This design campaign targets a DUF4440 domain-containing protein from Paracoccaceae.

Target sequence: MTPEDLPKLYASAFGKGDAETVGTWLAPDADVVTLTGGLAEGAEEARSLMRSEFAGIFAGAKLVSGKGRLRPLGPGATILTQRYVVAGARDETGAELPRIGCQLTAMLVATREGWRVVNWALVAV

Starting binder, the first parent sequence: PPPVGSEPFRTFLREIRELNREIAIAARRIRESGGSEDARRYLEVYRRLVRAFERLVEAYAAQ

In silico complex, binder last:
Amino acid sequence: MTPEDLPKLYASAFGKGDAETVGTWLAPDADVVTLTGGLAEGAEEARSLMRSEFAGIFAGAKLVSGKGRLRPLGPGATILTQRYVVAGARDETGAELPRIGCQLTAMLVATREGWRVVNWALVAV
Amino acid sequence: PPPVGSEPFRTFLREIRELNREIAIAARRIRESGGSEDARRYLEVYRRLVRAFERLVEAYAAQ
């Protein structure tokens, strides 16, 4: 995973409900805010939270990619800002929700094992 | 690259954990009431997240 490829990889993982793959991008101590306002401290909590969301509100949902921007802050530190629209999310009764415009902000650092996300915030806009 | 486990990195993690809690609260309030005040709060906290990451990178570069 690289900062340049993350937007496409996330859209693919989201459509498959693949929380495990998204979890592999997170630093062990990453902080995560999910679109529902859920909080996770660390990659293990984040995978559990995302898995729950893919089994519920986002089951069968897709991300439509919008504008993305990389803001490099040095060799091995980058901020990604990526717009998405969530289509096909469902409420607790199973009724389809309107499309949700949102923005992912990811803060990435390069490690010896590759790029890792240290902060992940997906918020409705 | 910023060294994971260093004091600047630990300081960064503590700071963003607090700010992410504020963002989650603001995002929940926007969904519940849709107020422009909550949107402004969200943007303020977002700006502080970016500044925290910039400070981490600056601290690494100063070494």

Both the structures and the changes in binding described here are computed by a model that scores predicted interfaces; none of them has been measured.

## Mutant 1: positions 2, 17, 20 and 28

Swapped into the parent sequence, the Pro2→Ala/Arg17→Trp/Asn20→His/Arg28→Lys change is predicted to impair binding to the target severely. Pro2, in the N-terminal loop, has no steady target contact. The other three sit on helix 1: Arg17 forms a salt bridge with target Asp31 and also touches Glu41, Asn20 packs on Val33 and hydrogen-bonds to Asn119, and Arg28 hydrogen-bonds to the backbone of Gly37. The model finds no dependable placement for the mutant, so its new contacts cannot be read. One likely factor is that tryptophan brings no positive charge to meet Asp31, but the four mutations are not separated. The parent sequence stays.

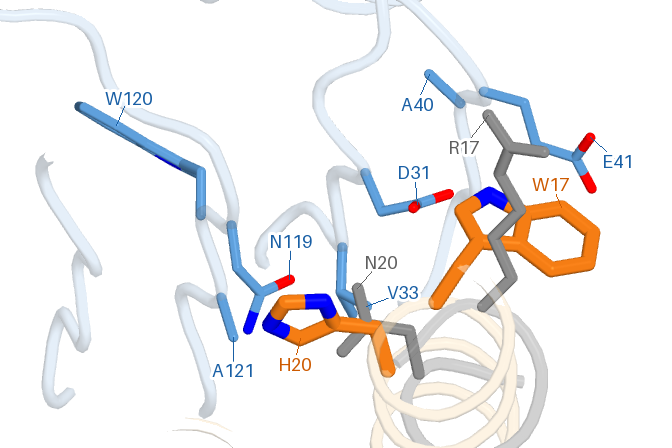
Binder mutations Asn20→His and Arg17→Trp near target Asp31, Val33, Glu41 and Asn119, modelled on the earlier design's pose, with old side chains gray, new ones orange and target residues blue. Throughout, dashed lines are the polar contacts of just the one model drawn; the text counts only contacts that most of the models share.

## Mutant 2: positions 13, 17, 20 and 31

The predicted verdict on Leu13→Arg/Arg17→Gln/Asn20→Lys/Arg31→Ile is strongly reduced binding. All four residues lie on helix 1. In the parent sequence, Leu13 packs on target Asp29, Arg17 pairs with Asp31, Asn20 bonds to Asn119, and Arg31 packs on Thr36 and hydrogen-bonds to its backbone. Again the mutant has no trustworthy pose. Glutamine is polar but uncharged, so losing the charge pairing with Asp31 probably contributes, though any of the other three could matter as much. The parent sequence is unchanged.

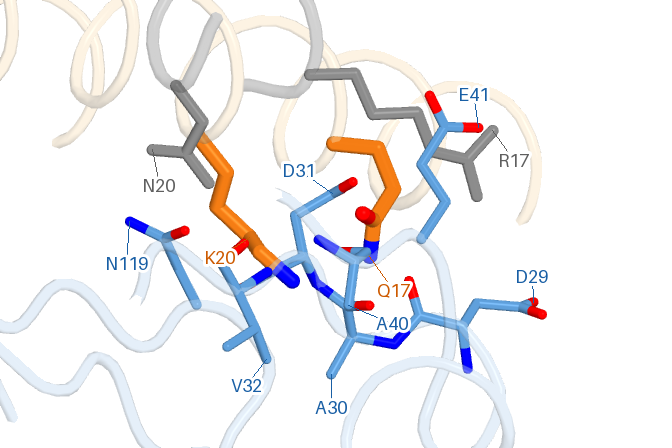
Binder mutations Asn20→Lys and Arg17→Gln near target Asp29, Asp31, Glu41 and Asn119, modelled on the earlier design's pose.

## Mutant 3: positions 16, 18, 20 and 40

As a result of Ile16→Ala/Glu18→Phe/Asn20→His/Arg40→Ala, computed affinity decreases. Ile16 and Asn20 are the helix 1 residues that face the target here: the first packs on Asp31 and Asn119, the second on Val33 with a hydrogen bond to Asn119. Glu18 on helix 1 and Arg40 on helix 2 make no lasting contact. Alanine offers less surface than isoleucine, which may cost some packing, but the model cannot place this mutant reliably and the effects stay entangled. It is not carried forward.

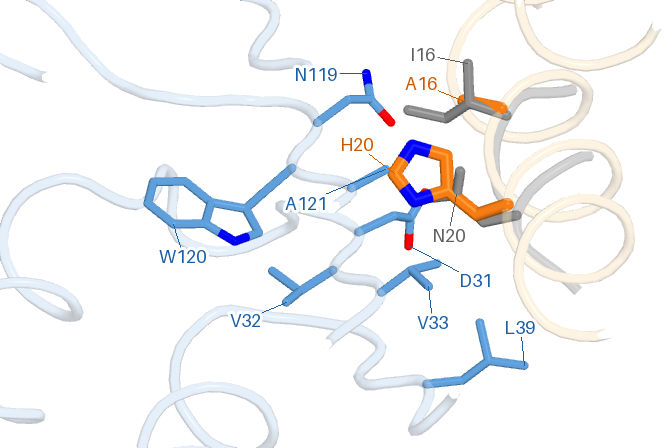
Binder mutations Asn20→His and Ile16→Ala near target Asp31, Val33, Leu39 and Asn119.

## Mutant 4: position 24

Swapped into the parent sequence, the Ala24→Gln change is not expected to alter binding to the target appreciably. Ala24, on helix 1, only grazes target Val33, Gly37 and Leu39. Glutamine reaches further, packing on Val33 and Gly37 and hydrogen-bonding to the backbone of Gly37. Elsewhere, binder Val4 and Phe9 gain contact with Asp29, while Val57 on helix 2 lets go of Leu73. The local gain may be offset by such shifts. Ala24 is kept.

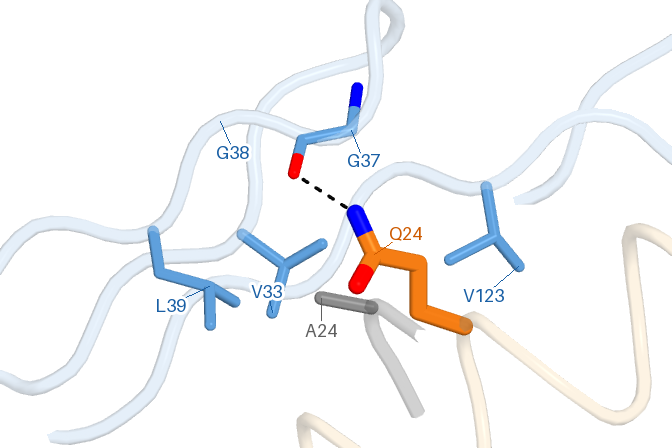
Binder mutation Ala24→Gln beside target Val33, Gly37, Gly38, Leu39 and Val123.

## Mutant 5: positions 17 and 31

The predicted verdict on Arg17→Lys/Arg31→Asp is strongly reduced binding. On helix 1, Arg17 pairs with target Asp31, and Arg31 contacts Thr36, including its backbone. Lysine keeps the positive charge at 17, so a loss of charge cannot be the reason there; aspartate reverses the charge at 31. That reversal is a plausible cause, but with no confident placement and two mutations together, neither can be singled out. Both arginines remain.

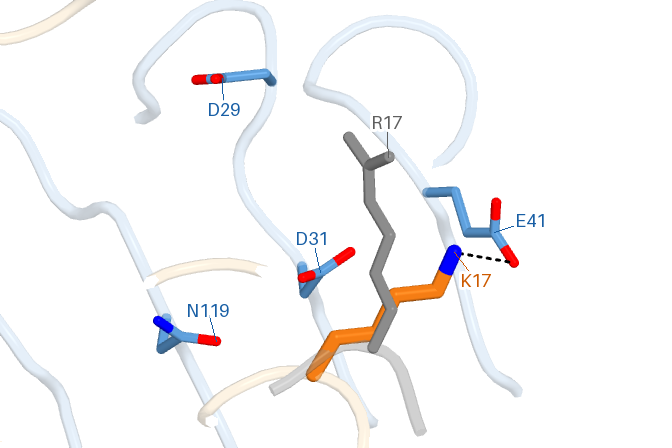
Binder mutation Arg17→Lys near target Asp29, Asp31, Glu41 and Asn119.

## Mutant 6: position 61

As a result of Ala61→Pro, computed affinity increases by a large margin. Residue 61 is in the C-terminal loop and makes no steady target contact before or after. The differences appear at a distance: binder Phe9 reaches target Val109, Ile16 reaches Met107 and Tyr46 reaches Thr81, while Phe12 loses Met107 and Val118. Proline restricts a backbone, so it may steady the end of the chain, but the contacts do not prove it. Pro61 enters the parent sequence.

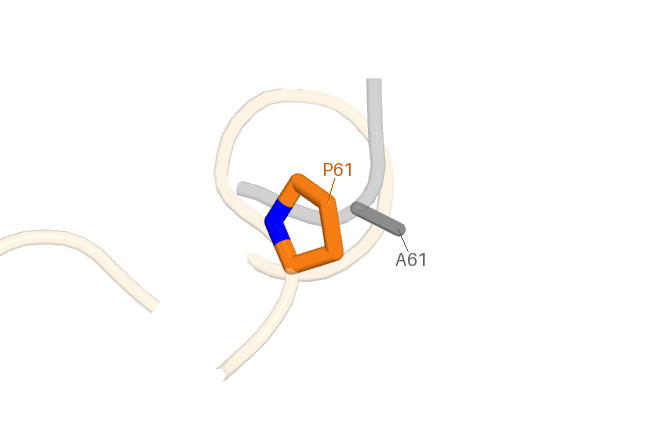
Binder mutation Ala61→Pro, with no target residue close enough to be drawn.

## Mutant 7: position 1

Swapped into the parent sequence, the Pro1→Arg change is predicted to impair binding to the target severely. Pro1, at the start of the N-terminal loop, packs on target Gly76, Ala77 and Val109, a small and largely nonpolar surface. Arginine is long and charged, and probably suits that surface poorly. The mutant's own contacts cannot be trusted, but this is a single mutation, so the predicted loss belongs to it. Pro1 stays.

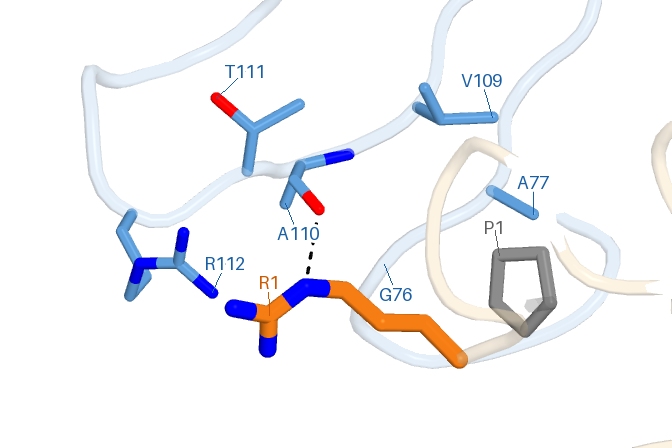
Binder mutation Pro1→Arg near target Gly76, Ala77, Val109 and Thr111.

## Mutant 8: positions 20 and 46

The predicted verdict on Asn20→Ala/Tyr46→Phe is improved binding. Asn20, on helix 1, hydrogen-bonds to target Asp31 and Asn119 and packs on Val33; alanine keeps only packing against Asp31. On helix 2, phenylalanine holds the same Thr81 and Thr105 contacts as tyrosine. Nearby, Arg17 gains a hydrogen bond to the backbone of Asp29 but gives up its salt bridge with Glu41, and Ala24 packs on Val33. The smaller residue at 20 may let its neighbors settle, though the pair cannot be untangled. Both mutations are carried forward.

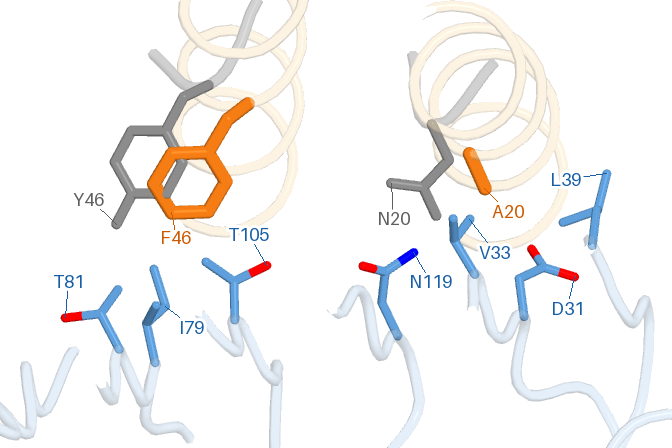
Binder mutations Asn20→Ala and Tyr46→Phe near target Asp31, Val33, Thr81, Thr105 and Asn119.

## Mutant 9: positions 4, 23, 35 and 46

As a result of Val4→Tyr/Ile23→Leu/Gly35→Pro/Phe46→Tyr, computed affinity increases. The clearest local change is in the N-terminal loop: Val4 merely brushes target Val109 and Thr111, whereas Tyr4 packs on Ala27, Pro28, Thr111 and Val118 and hydrogen-bonds to the backbone of Asp29. On helix 1, Leu23 gives up Ile23's packing on Val33. Residue 35, in the loop between the helices, touches nothing on the target. Tyr46 keeps Thr105 and trades Thr81 for Met107. Tyrosine's large, partly polar ring plausibly helps at 4, but the gain belongs to the set. All four join the parent sequence, which restores the original Tyr46.

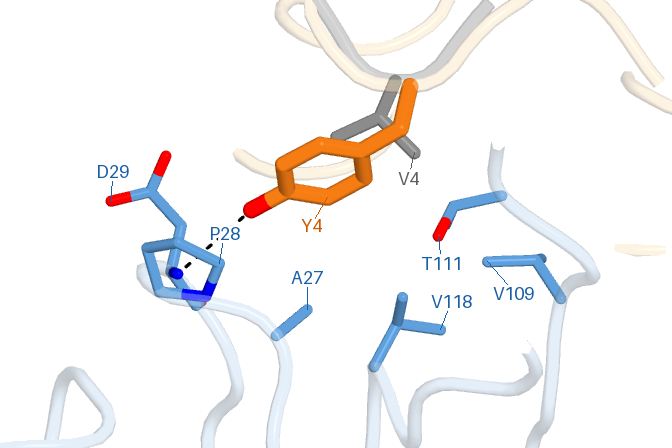
Binder mutation Val4→Tyr near target Ala27, Pro28, Asp29, Thr111 and Val118.

## Mutant 10: positions 4 and 42

Swapped into the parent sequence, the Tyr4→Ile/Tyr42→Asn change is predicted to impair binding to the target severely. In the N-terminal loop, Ile4 keeps Thr111 and finds Val109, but loses Ala27, Pro28, Val118 and the hydrogen bond to the backbone of Asp29. On helix 2, Tyr42 packs on Val123, which Asn42 hardly reaches. Isoleucine cannot replace tyrosine's polar group, and asparagine is smaller and more polar than the ring it replaces; either could contribute. Both tyrosines stay.

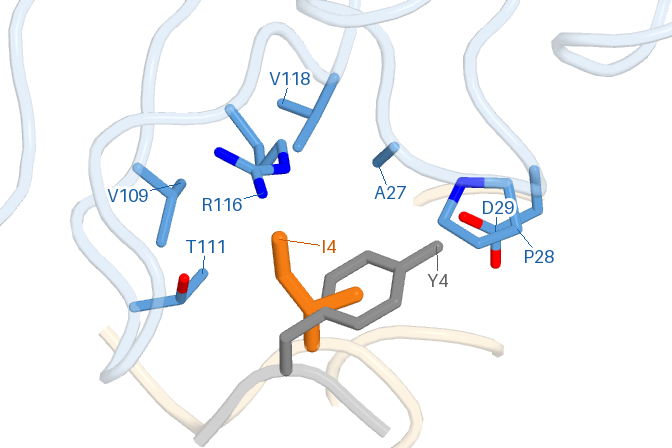
Binder mutation Tyr4→Ile near target Ala27, Pro28, Asp29, Val109, Thr111 and Val118.

## Mutant 11: position 49

The predicted verdict on Leu49→Phe is strongly reduced binding. Leu49, on helix 2, makes only light contact with target Met107 and Asn119, and phenylalanine packs on both more firmly. Arg28 also gains a hydrogen bond to the backbone of Gly37, while Ile30 loses Val123. This balance does not explain so large a predicted drop. The bulkier ring may crowd its surroundings, but that is a guess. Leu49 is retained.

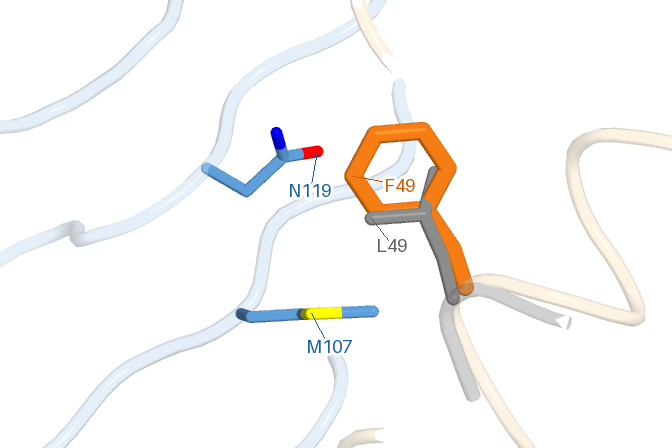
Binder mutation Leu49→Phe beside target Met107 and Asn119.

## Mutant 12: positions 21 and 24

As a result of Arg21→Gln/Ala24→Leu, computed affinity decreases sharply. On helix 1, Arg21 packs on target Leu39 and forms a salt bridge with Glu41; Gln21 scarcely meets either. Leu24, by contrast, keeps Val33 and Leu39 and adds Gly37 and Gly38. Ile30 drops its contacts with Val123 and Ala124. Losing the charge pair with Glu41 is a reasonable explanation, although the larger side chain at 24 is not cleared. Neither mutation is kept.

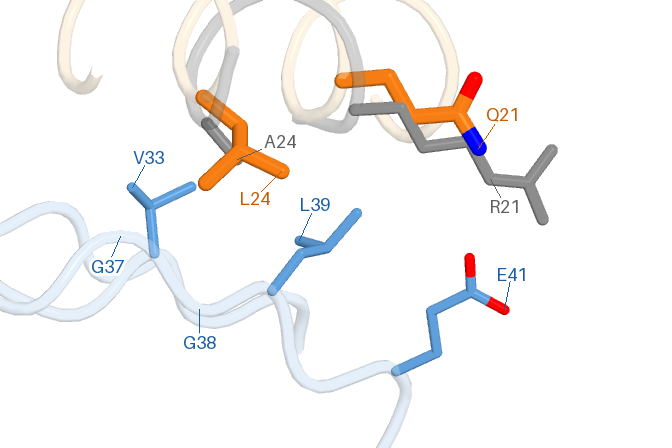
Binder mutations Ala24→Leu and Arg21→Gln near target Val33, Gly37, Gly38, Leu39 and Glu41.

## Mutant 13: position 17

Swapped into the parent sequence, the Arg17→Tyr change is predicted to impair binding to the target severely. Here Arg17, on helix 1, forms a salt bridge with target Asp31, packs on Glu41 and hydrogen-bonds to the backbone of Asp29. Tyrosine can be polar but carries no positive charge for this acidic patch, which probably accounts for much of the loss. No reliable pose emerges, yet this mutation stands alone, so the predicted penalty is its own. Arg17 remains.

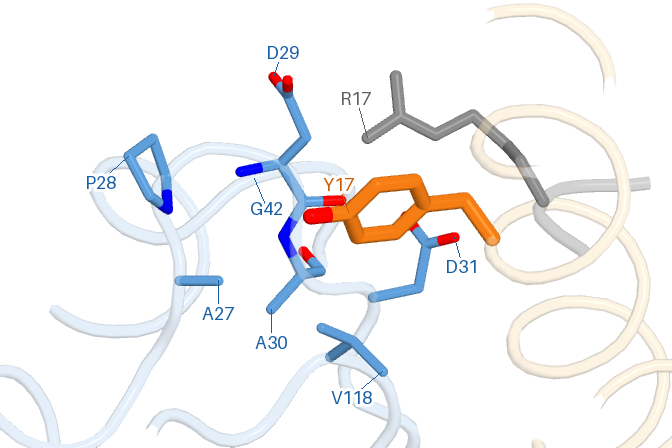
Binder mutation Arg17→Tyr near target Asp29, Asp31, Gly42 and Val118, modelled on the earlier design's pose.

## Mutant 14: positions 4, 20, 42 and 54

The predicted verdict on Tyr4→Val/Ala20→Val/Tyr42→Ile/Glu54→Met is strongly reduced binding. Val4 retains only Thr111 from tyrosine's contacts. Val20 still packs on target Asp31, and Ile42 still packs on Val123. On helix 2, Met54 keeps Leu73 but cannot maintain Glu54's salt bridge with target Arg71, since it has no charge. The lost contacts at 4 and 54 are the likeliest contributors, with no way to apportion them. The parent sequence stands.

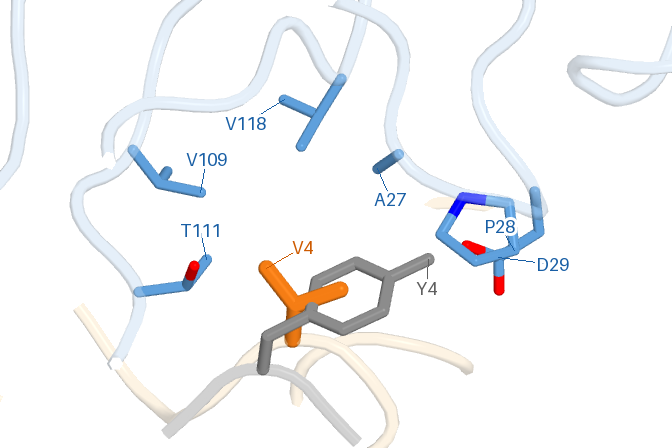
Binder mutation Tyr4→Val near target Ala27, Pro28, Asp29, Val109, Thr111 and Val118.

## Mutant 15: position 16

As a result of Ile16→Val, computed affinity holds roughly steady. Ile16, on helix 1, lightly touches target Asp31, Val118 and Asn119; Val16 touches only Asp31, also lightly. On helix 2, Leu49, Val50 and Val57 pick up Asn119, Met107 and Ala77 respectively, while Arg17 loses its packing on Asp31. Valine is only slightly smaller and equally nonpolar, which fits the small effect. Ile16 is kept.

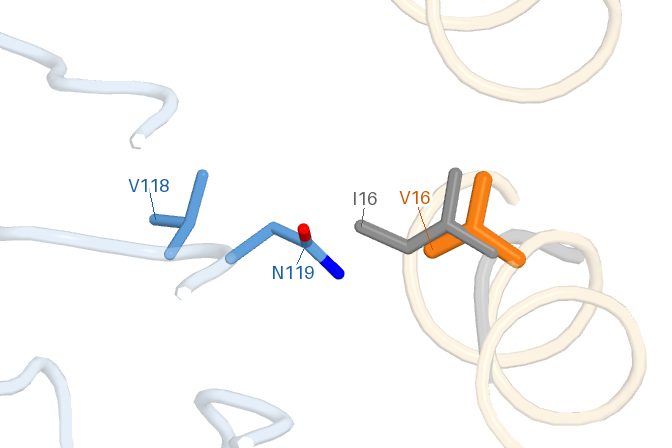
Binder mutation Ile16→Val beside target Val118 and Asn119.

## Mutant 16: positions 31 and 53

Swapped into the parent sequence, the Arg31→Lys/Phe53→Leu change is predicted to impair binding to the target. Arg31, on helix 1, now packs on target Ile100, and Lys31 moves to Thr36. Phe53, on helix 2, packs on Leu73, Ala77, Ile79, Met107 and Val109; Leu53 gives up Ile79 and Val109. Leucine is nonpolar but smaller than phenylalanine, so thinner packing is a sensible inference, with a share from position 31 still possible. Both original residues stay.

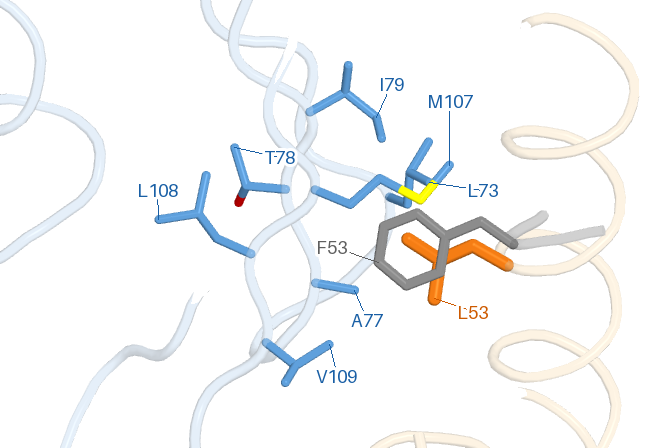
Binder mutation Phe53→Leu near target Leu73, Ala77, Ile79, Met107 and Val109.

## Mutant 17: positions 4, 16, 28 and 53

The predicted verdict on Tyr4→Trp/Ile16→Ser/Arg28→Asp/Phe53→Trp is strongly reduced binding. Before the change, Tyr4 covers target Ala27, Pro28, Thr111 and Val118, Arg28 packs on Gly37, and Phe53 fills the nonpolar patch around Met107. Ile16 contributes little. Tryptophan is aromatic like the residues it replaces but larger, so size may be a problem at 4 or 53. The pose is too uncertain to show which mutation matters, and none is adopted.

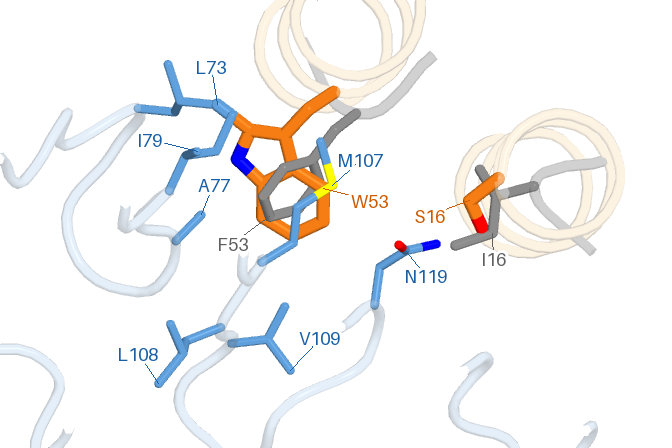
Binder mutations Phe53→Trp and Ile16→Ser near target Leu73, Ala77, Ile79, Met107, Val109 and Asn119.

## Mutant 18: positions 12, 13, 28 and 42

As a result of Phe12→Leu/Leu13→Ile/Arg28→Lys/Tyr42→Arg, computed affinity decreases sharply. On helix 1, Phe12 and Leu13 have only fleeting target contacts, and Arg28 packs on Gly37. On helix 2, Tyr42 packs on target Val123, a nonpolar residue that a charged arginine probably suits less well. The model offers no firm placement, so this remains one suspect among four. The parent sequence is left as it was.

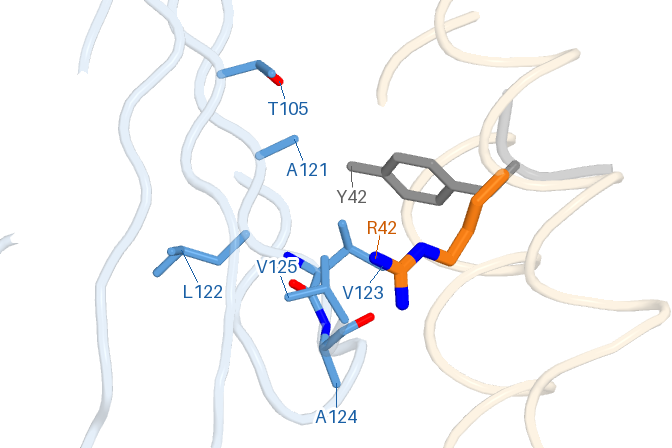
Binder mutation Tyr42→Arg near target Thr105, Ala121, Val123 and Ala124, modelled on the earlier design's pose.

## The final design

The best-scoring design is the parent sequence left by mutant 9. It differs from the start by Val4→Tyr, Asn20→Ala, Ile23→Leu, Gly35→Pro and Ala61→Pro, and its predicted binding is far stronger than the starting design's.

Final sequence: PPPYGSEPFRTFLREIRELARELAIAARRIRESGPSEDARRYLEVYRRLVRAFERLVEAYPAQ

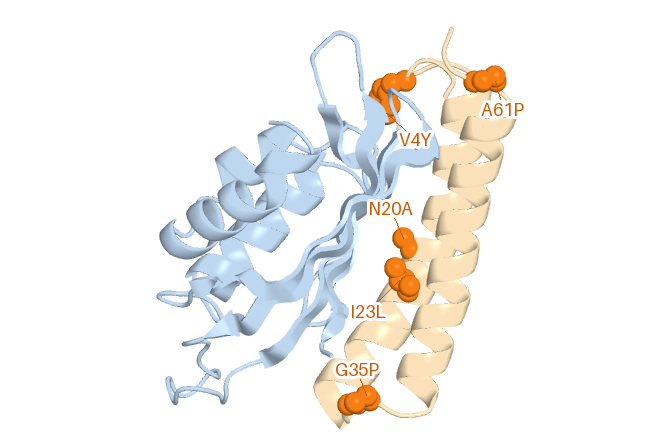
The whole final complex, with the target pale blue, the binder pale orange and the side chains that differ from the start shown as orange spheres.

## What this target wants from a binder

The predictions favor arginine at 17, facing target Asp29, Asp31 and Glu41. Tryptophan, glutamine, lysine and tyrosine all score worse there, and tyrosine does so alone; lysine's result, shared with a change at 31, hints that positive charge may not be enough. Arg21 opposite Glu41 and Glu54 opposite Arg71 look like useful charge pairs, though each was changed only in company.

Around target Leu73, Ala77, Ile79, Met107 and Val109, the predictions favor phenylalanine at 53, with leucine and tryptophan both appearing in weaker combinations. Tyrosine is favored at 4, where it joins nonpolar packing to a hydrogen bond, and at 42 against Val123, again with evidence only from combinations. A small, uncharged proline suits position 1, and arginine there is best avoided.

Alanine is acceptable at 20 and 24. Glutamine at 24 brings no predicted gain despite extra contacts, and phenylalanine at 49 is predicted to be costly despite firmer ones, so contact alone is a poor guide. Position 16 tolerates valine. Finally, Pro61 is worth keeping: it carries a large predicted benefit without touching the target, for reasons the contacts leave open.